A protein surface that mixes exposed hydrocarbon with charged and polar groups poses a chemical problem: a binder must shield the former from water without depriving the latter of partners. The site considered here, on protein GrpE from Aminomonas paucivorans, is such a surface, a largely helical stretch of leucines, valines and alanines interspersed with arginine, asparagine and serine.

Target sequence: MKGQNPETSGQHPAPEQEPVKGHSRGHGKAELEGRLRELEEAHDKLKQDYEDLLQEASRNKADFVNYRNRVERDRSRDRKLAAEGAVELLLPVLDNLGRTLQALEGADASLLKGISMVERQFVGALESLGLARIDAAGAFDPNLHEAVGVEPTSDPDRDGTIVQELQGGYLLGGKVIRPARVRVARHEGGA

Starting minibinder sequence: SEIEEIEEELRKQTKELEELVDELEESSEEGDEEKYEKAIIKIIKNIATISILAAALIIVLKRQQ

The two are predicted to dock like this:
């Protein structure tokens, strides 16, 4: 009843390892301890190499993210500049369509309707680029409007309000590309 | 480039439109009906040209997005 030899599964010496024929006393023990130390050193180096690789991969990922973000910002800026250029070229067209409609006031109704329809289509196309008209009603706002005239009023409640829009103003993507030029009421004249 | 060529032609047509509108306003004030009607016809043709150029420019700009 001597089951003293436990099965050591997974113990596979390297093929063709030569057995030690001499003595396996303290000399063989010292050799095994030398091999253990060598293995520990190799494991420590591998661990360090792994950590170095992880740091390099992290740095490379950060570099890629930074590059991608810069490329996207540059493309976004270039698209905005091109759209601004196109809109700036086309604002005089909107102005002159308005002048045409005023000069044709009282002309044939079908002609006025035709030109008005072209104006609306043109505005729609510019809005697809991010154009928005500045509201020129109510209180004067120096961030949106440019006062180019003053009209006296005797009503103090009208002071600082817009009386007339002289030239339309526009935003592009939330940025004022042209302020609305307006005439503003001033109560001073009514005192 | 294609955008620059369209933009250059738009500038020319827009300047012409401004001149035609000036003529329309002047002929209306003078009561010169013949000049007035000729200005209208020229404005309509110019607007059609501008609309084509503007549509082309917007299409090209949107393709770059």
């Amino acid at each position: 009843m001597k089951g003293q030899n436990p099965e050591t599964s997974g113990q596979h010496p390297a093929p063709e390892q030569e057995p030690v024929k001499g003595h396996s006393r303290g000399h063989g023990k010292a050799e095994l301890e030398g091999r253990l130390r060598e293995l520990e050193e190799a494991h420590d180096k591998l661990k360090q190499d792994y950590e170095d690789l992880l740091q390099e991969a992290s740095r490379n990922k950060a570099d890629f993210v930074n590059y991608r973000n810069r490329v996207e910002r540059d493309r976004s800026r270039d698209r905005k500049l091109a759209a601004e250029g196109a809109v700036e070229l086309l604002l005089p067209v909107l102005d002159n369509l308005g002048r045409t409609l005023q000069a044709l006031e009282g002309a044939d109704a079908s002609l006025l309707k035709g030109i008005s329809m072209v104006e609306r289509q043109f505005v729609g196309a510019l809005e697809s680029l991010g154009l928005a008209r500045i509201d020129a009603a109510g209180a004067f706002d120096p961030n949106l409007h440019e006062a180019v005239g003053v009209e006296p009023t005797s009503d103090p409640d009208r002071d600082g309000t817009i009386v007339q829009e002289l030239q339309g103003g526009y935003l592009l993507g939330g940025k004022v590309i042209r302020p609305a030029r307006v005439r503003v009421a001033r109560h001073e004249g009514g005192a | 480039s294609e955008i620059e060529e369209i933009e250059e032609e738009l500038r020319k047509q827009t300047k012409e439109l401004e001149e035609l509108v000036d003529e329309l306003e002047e002929s209306s004030e003078e009561g010169d009906e013949e000049k007035y009607e000729k200005a209208i016809i020229k404005i309509i043709k110019n607007i059609a040209t501008i609309s084509i150029l503007a549509a082309a420019l917007i299409i090209v700009l949107k393709r770059q997005q």

All structures and binding outcomes here are computed predictions, and none comes from an assay. The binder has two helices and 65 residues; every residue cited with a number above 65 belongs to the target. Each step makes one or more replacements in the current lead, initially the starting design, and is judged against it.

The first step is V21L, and its predicted consequence is weakened binding. In helix 1, V21 rests against target R99. Leucine also reaches N96 and T100, but binder L24 loses A103 and A54 loses L90. The larger side chain may disturb the seating of the helices, and it is discarded.

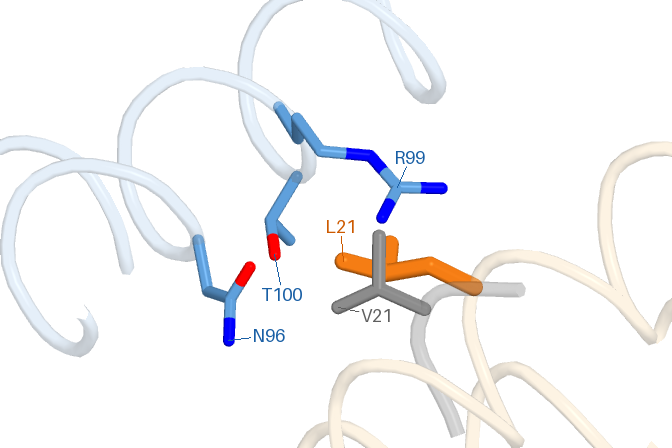
V21L beside target N96, R99 and T100, with the old side chain gray, the new one orange and target residues blue. These views use one predicted model apiece and draw its polar contacts as dashes; some don't hold up in repeat predictions, and the text doesn't count them.

Our model estimates that E7M diminishes binding. Early in helix 1, E7 lies against target L89, and methionine adds G85. Binder L17 and L61 gain contacts, while I44 loses L111. These mixed changes offer no clear explanation, and E7 stays.

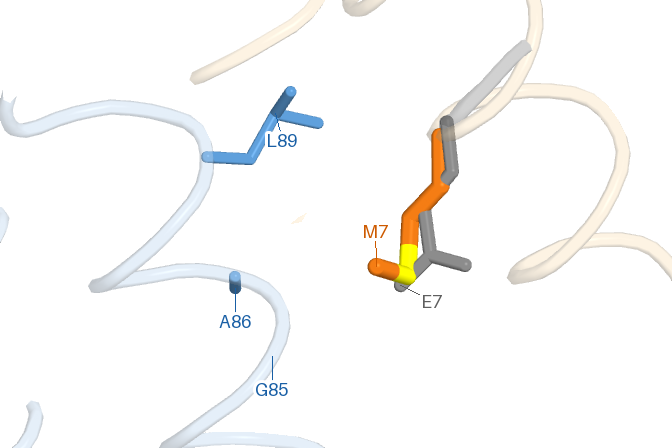
E7M with target G85, A86 and L89.

Our model suggests that D22Q leaves recognition of the target about the same. D22, in helix 1, forms a salt bridge with target R99, which neutral glutamine only grazes. The bridge seems dispensable, perhaps because binder E25 also pairs with R99. The current lead stands.

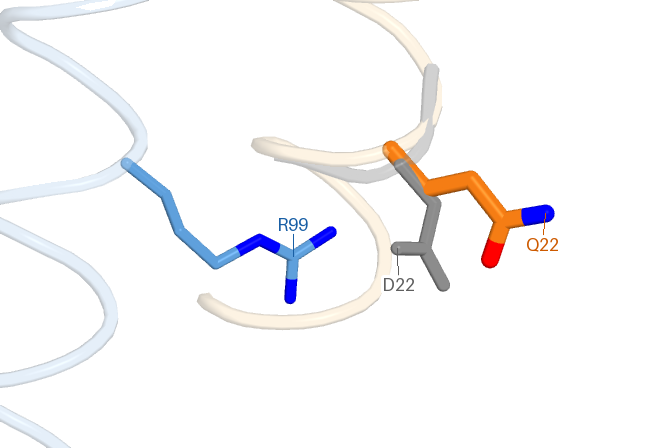
D22Q with target R99.

The predicted consequence of I50K is greatly weakened binding. I50, in helix 2, sits against target V93; with lysine, the complex cannot be modelled reliably. A charged amine is probably a poor substitute for branched hydrocarbon on this nonpolar patch, and isoleucine is retained.

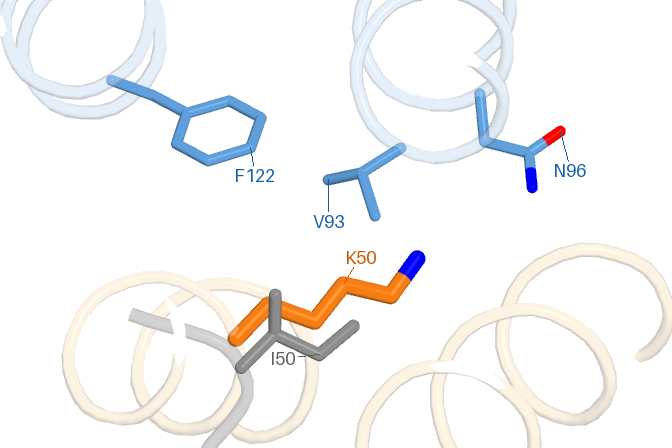
I50K with target V93, N96 and F122.

Our model estimates that L24E sharply diminishes binding. From helix 1, L24 covers target A103 and L104, whereas the glutamate variant has no dependable placement. Neither neighbor can compensate a carboxylate for lost water, which plausibly explains the result. L24 remains.

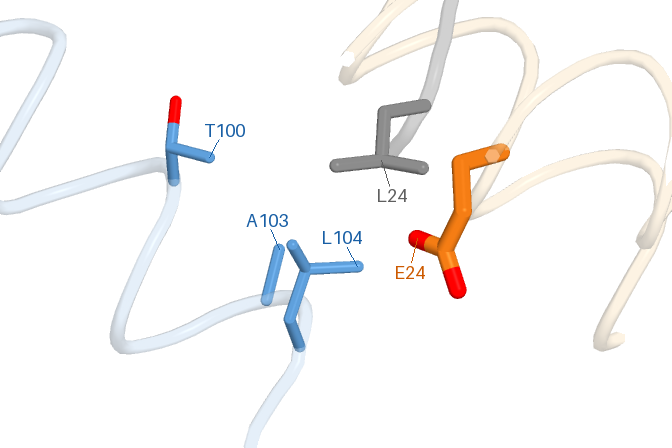
L24E with target T100, A103 and L104.

Our model suggests that I40F hinders recognition. Both side chains reach from helix 2 to target L104 and L111, but with phenylalanine, binder I44 shifts from L111 to I115. The ring may fit less well despite being hydrophobic, and it is not adopted.

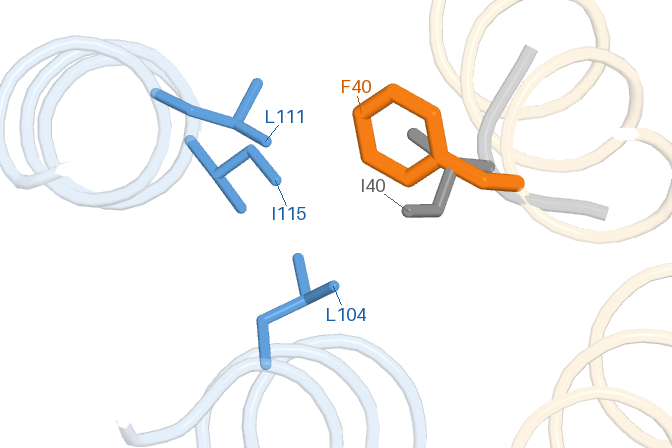
I40F with target L104, L111 and I115.

For K62S, the predicted consequence is weaker binding. Near the end of helix 2, K62 hydrogen-bonds to target S128. Serine may be too short to do so, although the variant's position on the target is too uncertain to tell. Lysine stays.

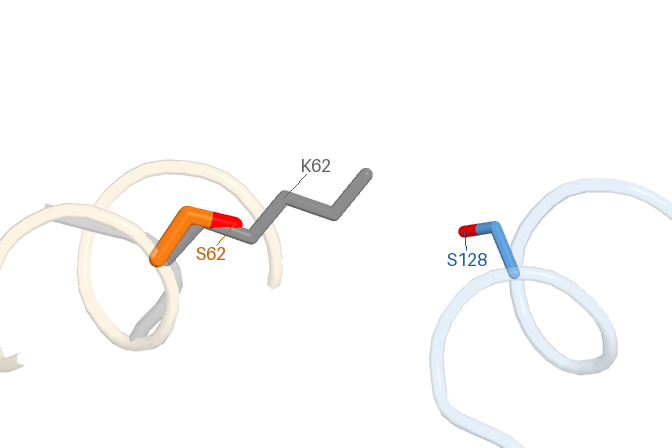
K62S with target S128.

Our model estimates that E2I, T14I and L61V together boost binding. Position 2 has no consistent target contact in either form. In helix 1, T14 touches target P92 and V93, while I14 meets L89 and V93, bringing hydrocarbon in place of a hydroxyl. In helix 2, V61 keeps the contact with A82 and adds A83. Both changes suit nonpolar surroundings, but no single replacement can be credited. All three enter the current lead.

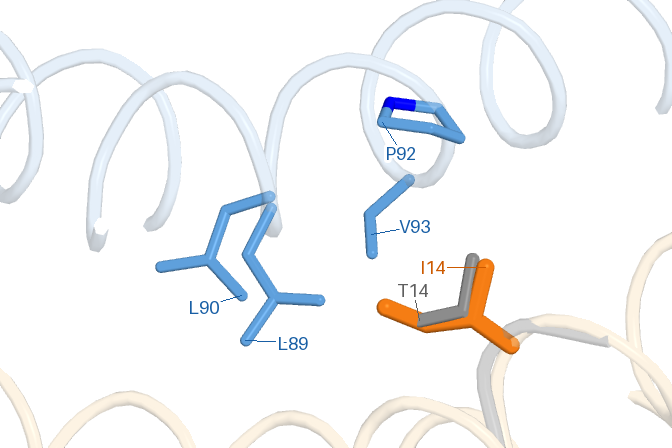
T14I with target L89, L90, P92 and V93.

Our model suggests that I50Y severely hinders recognition. In the current lead, I50 touches target V93 and F122; tyrosine yields no trustworthy arrangement. Taken with the lysine result, this suggests a position that needs a compact side chain without a polar tip. I50 is kept.

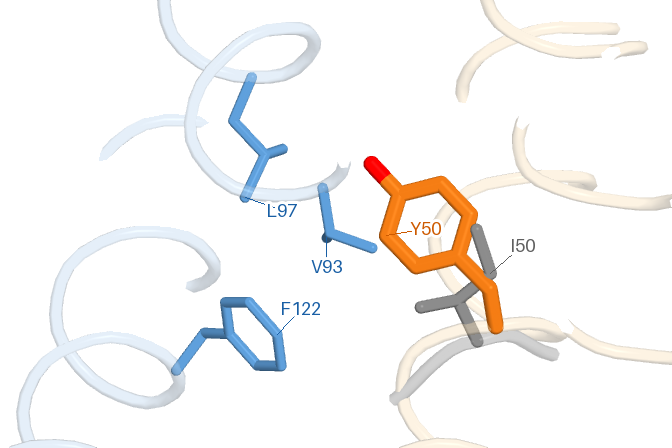
I50Y with target V93, L97 and F122.

The predicted consequence of I47L is strengthened binding. I47, in helix 2, contacts target L97 and V118, and leucine keeps only L97. Elsewhere, however, binder L17 gains V93, V21 gains N96 and Y36 gains L104. Moving the side chain's branch point may let both helices settle more closely. L47 is carried forward.

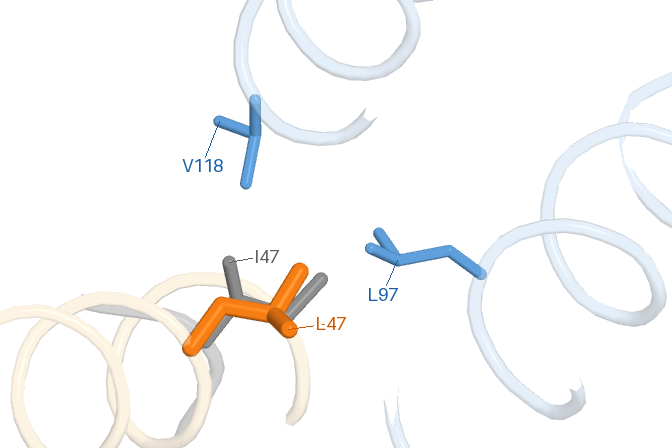
I47L with target L97 and V118.

Our model estimates that combining E7S, E25Q and Q65R diminishes binding. Serine scarcely reaches target L89, against which E7 rests. Q25 reduces the salt bridge with R99 to a hydrogen bond, and terminal residue 65 goes from brushing R79 to brushing R75. Binder Y36 also loses L104, and Q64 loses its backbone hydrogen bond to R79. The cost cannot be apportioned, and all three replacements are dropped.

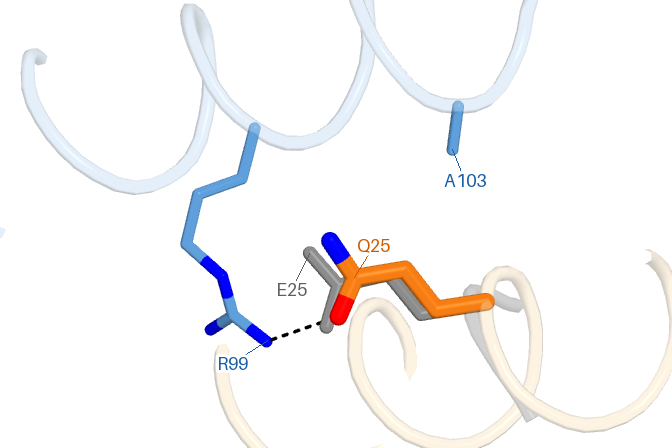
E25Q with target R99 and A103.

Our model suggests that E18R strongly hinders recognition. Either residue, in helix 1, makes only glancing contact with target N96 and R99, though binder I50 loses F122 in the variant. Repulsion between the new arginine and R99 is a plausible cause, since charges act without touching. E18 stays.

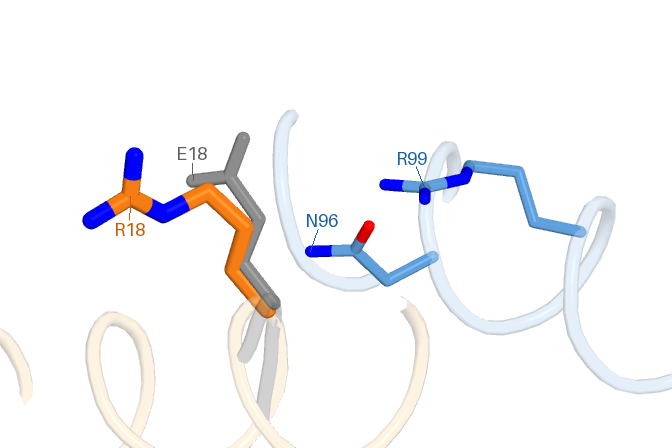
E18R with target N96 and R99.

Q64M has the predicted consequence of stronger binding. In the binder's terminal loop, Q64 hydrogen-bonds through its backbone to target R79. Methionine instead lies along D78, R79 and A82. Its flexible chain probably suits the alanine and the hydrocarbon portions of the charged residues. M64 joins the current lead.

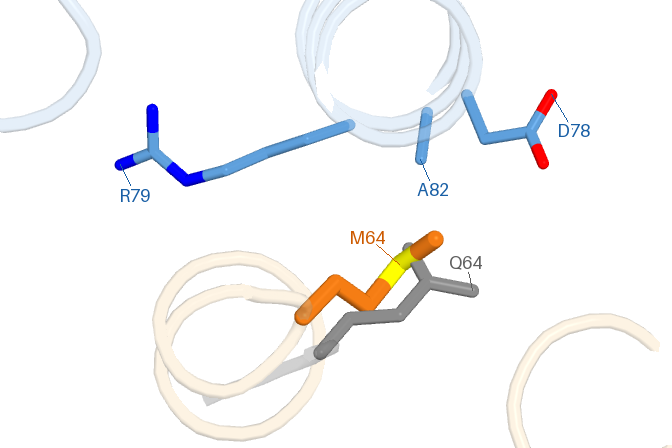
Q64M with target D78, R79 and A82.

Our model estimates that E7M, E19R and I44L together leave binding essentially unchanged. Methionine, like glutamate, rests on target L89, and position 19 makes no lasting contact before or after. In helix 2, L44 meets L111 and I115 more fully than I44 does, and binder Q65 gains R79. The closer contacts bring no net benefit, so the current lead holds.

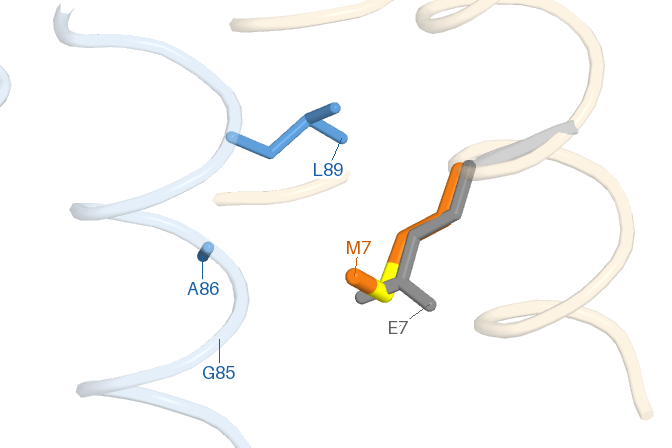
E7M with target G85, A86 and L89.

Our model suggests that E18T has little effect on recognition. Where glutamate skims target N96 and R99, threonine hydrogen-bonds to N96. The negative charge thus appears replaceable, consistent with arginine's positive charge or bulk causing the earlier penalty. E18 is retained.

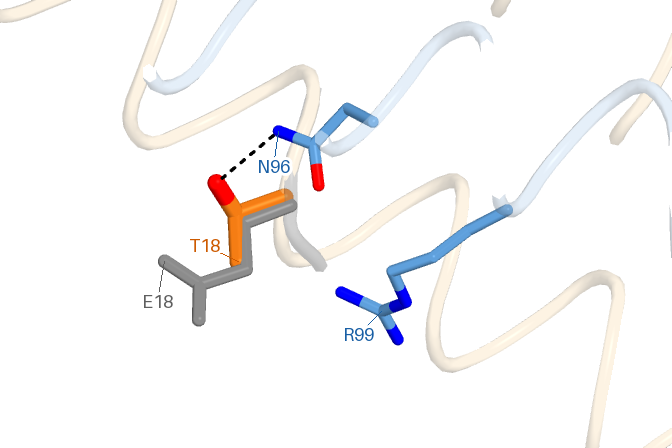
E18T with target N96 and R99.

The predicted consequence of L17V is much weaker binding. L17 spans target V93 and N96 from helix 1, but the shorter valine reaches only N96. Binder K62 also loses its close fit against S128, while I14 and Q65 gain contacts. Leucine's reach to V93 probably matters, and it is kept.

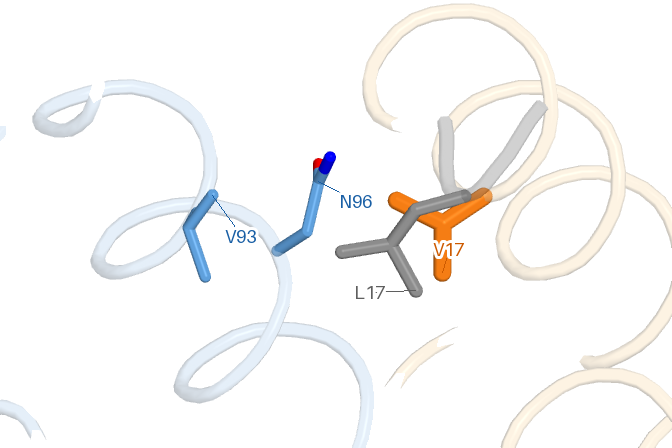
L17V with target V93 and N96.

Our model estimates that I44L alone does not appreciably change binding. Leucine again turns marginal contacts with target L111 and I115 into firm ones. This patch seems to accept either isomer, and the current lead keeps I44.

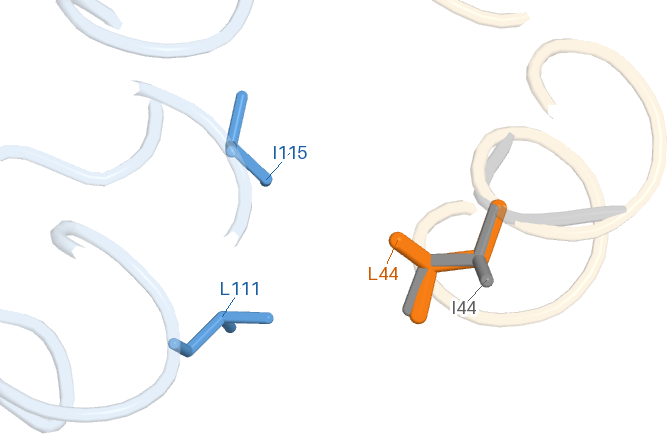
I44L with target L111 and I115.

Our model suggests that E7M alone leaves recognition of the target about the same in the current lead. Methionine keeps target L89 and adds G85, as it did in the starting design, where it was unfavorable. Its effect may depend on the surrounding sequence, but it helps in neither setting and is not adopted.

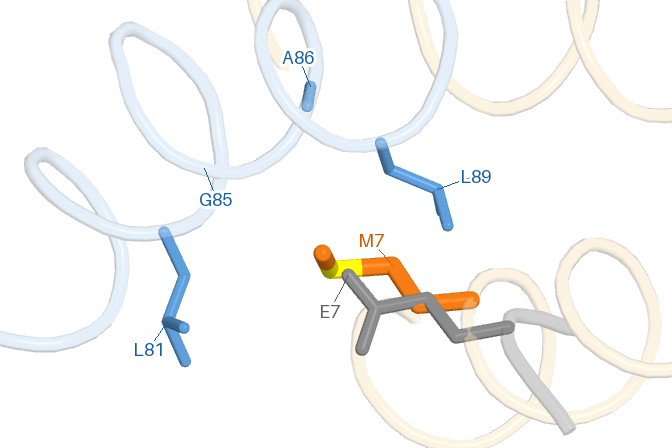
E7M with target L81, G85, A86 and L89.

The best design overall therefore carries E2I, T14I, I47L, L61V and Q64M. It is predicted to bind far better than the starting design, with a confidently modelled interface.

Final sequence: SIIEEIEEELRKQIKELEELVDELEESSEEGDEEKYEKAIIKIIKNLATISILAAALIIVVKRMQ

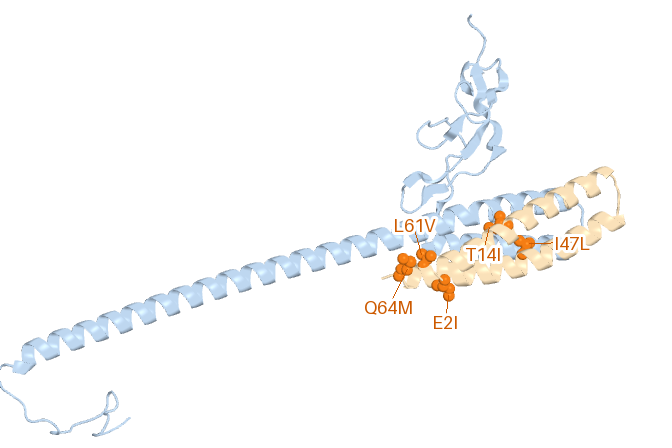
The final complex, with the target pale blue, the binder pale orange and side chains that differ from the start as orange spheres.

For this target, the predictions favor aliphatic side chains of well-matched size along both binder helices. The most sensitive of these are L17 against target V93 and N96, L24 against A103 and L104, and I50 against V93 and F122. Valine is preferred to leucine at 21, isoleucine to phenylalanine at 40, and leucine to isoleucine at 47. I14 and V61 are supported only as part of a group with I2. Toward the binder's end, the predictions favor lysine at 62, within reach of target S128, and methionine at 64, along D78, R79 and A82.

Near target R99, the favored design keeps acidic residues, although D22 or E18 can individually give way to glutamine or threonine, respectively. The predictions argue against arginine at 18, introducing charge at 24 or 50, tyrosine at 50, and shortening residues 17 or 62. Extra contact alone, as at positions 7 and 44, brings no predicted gain.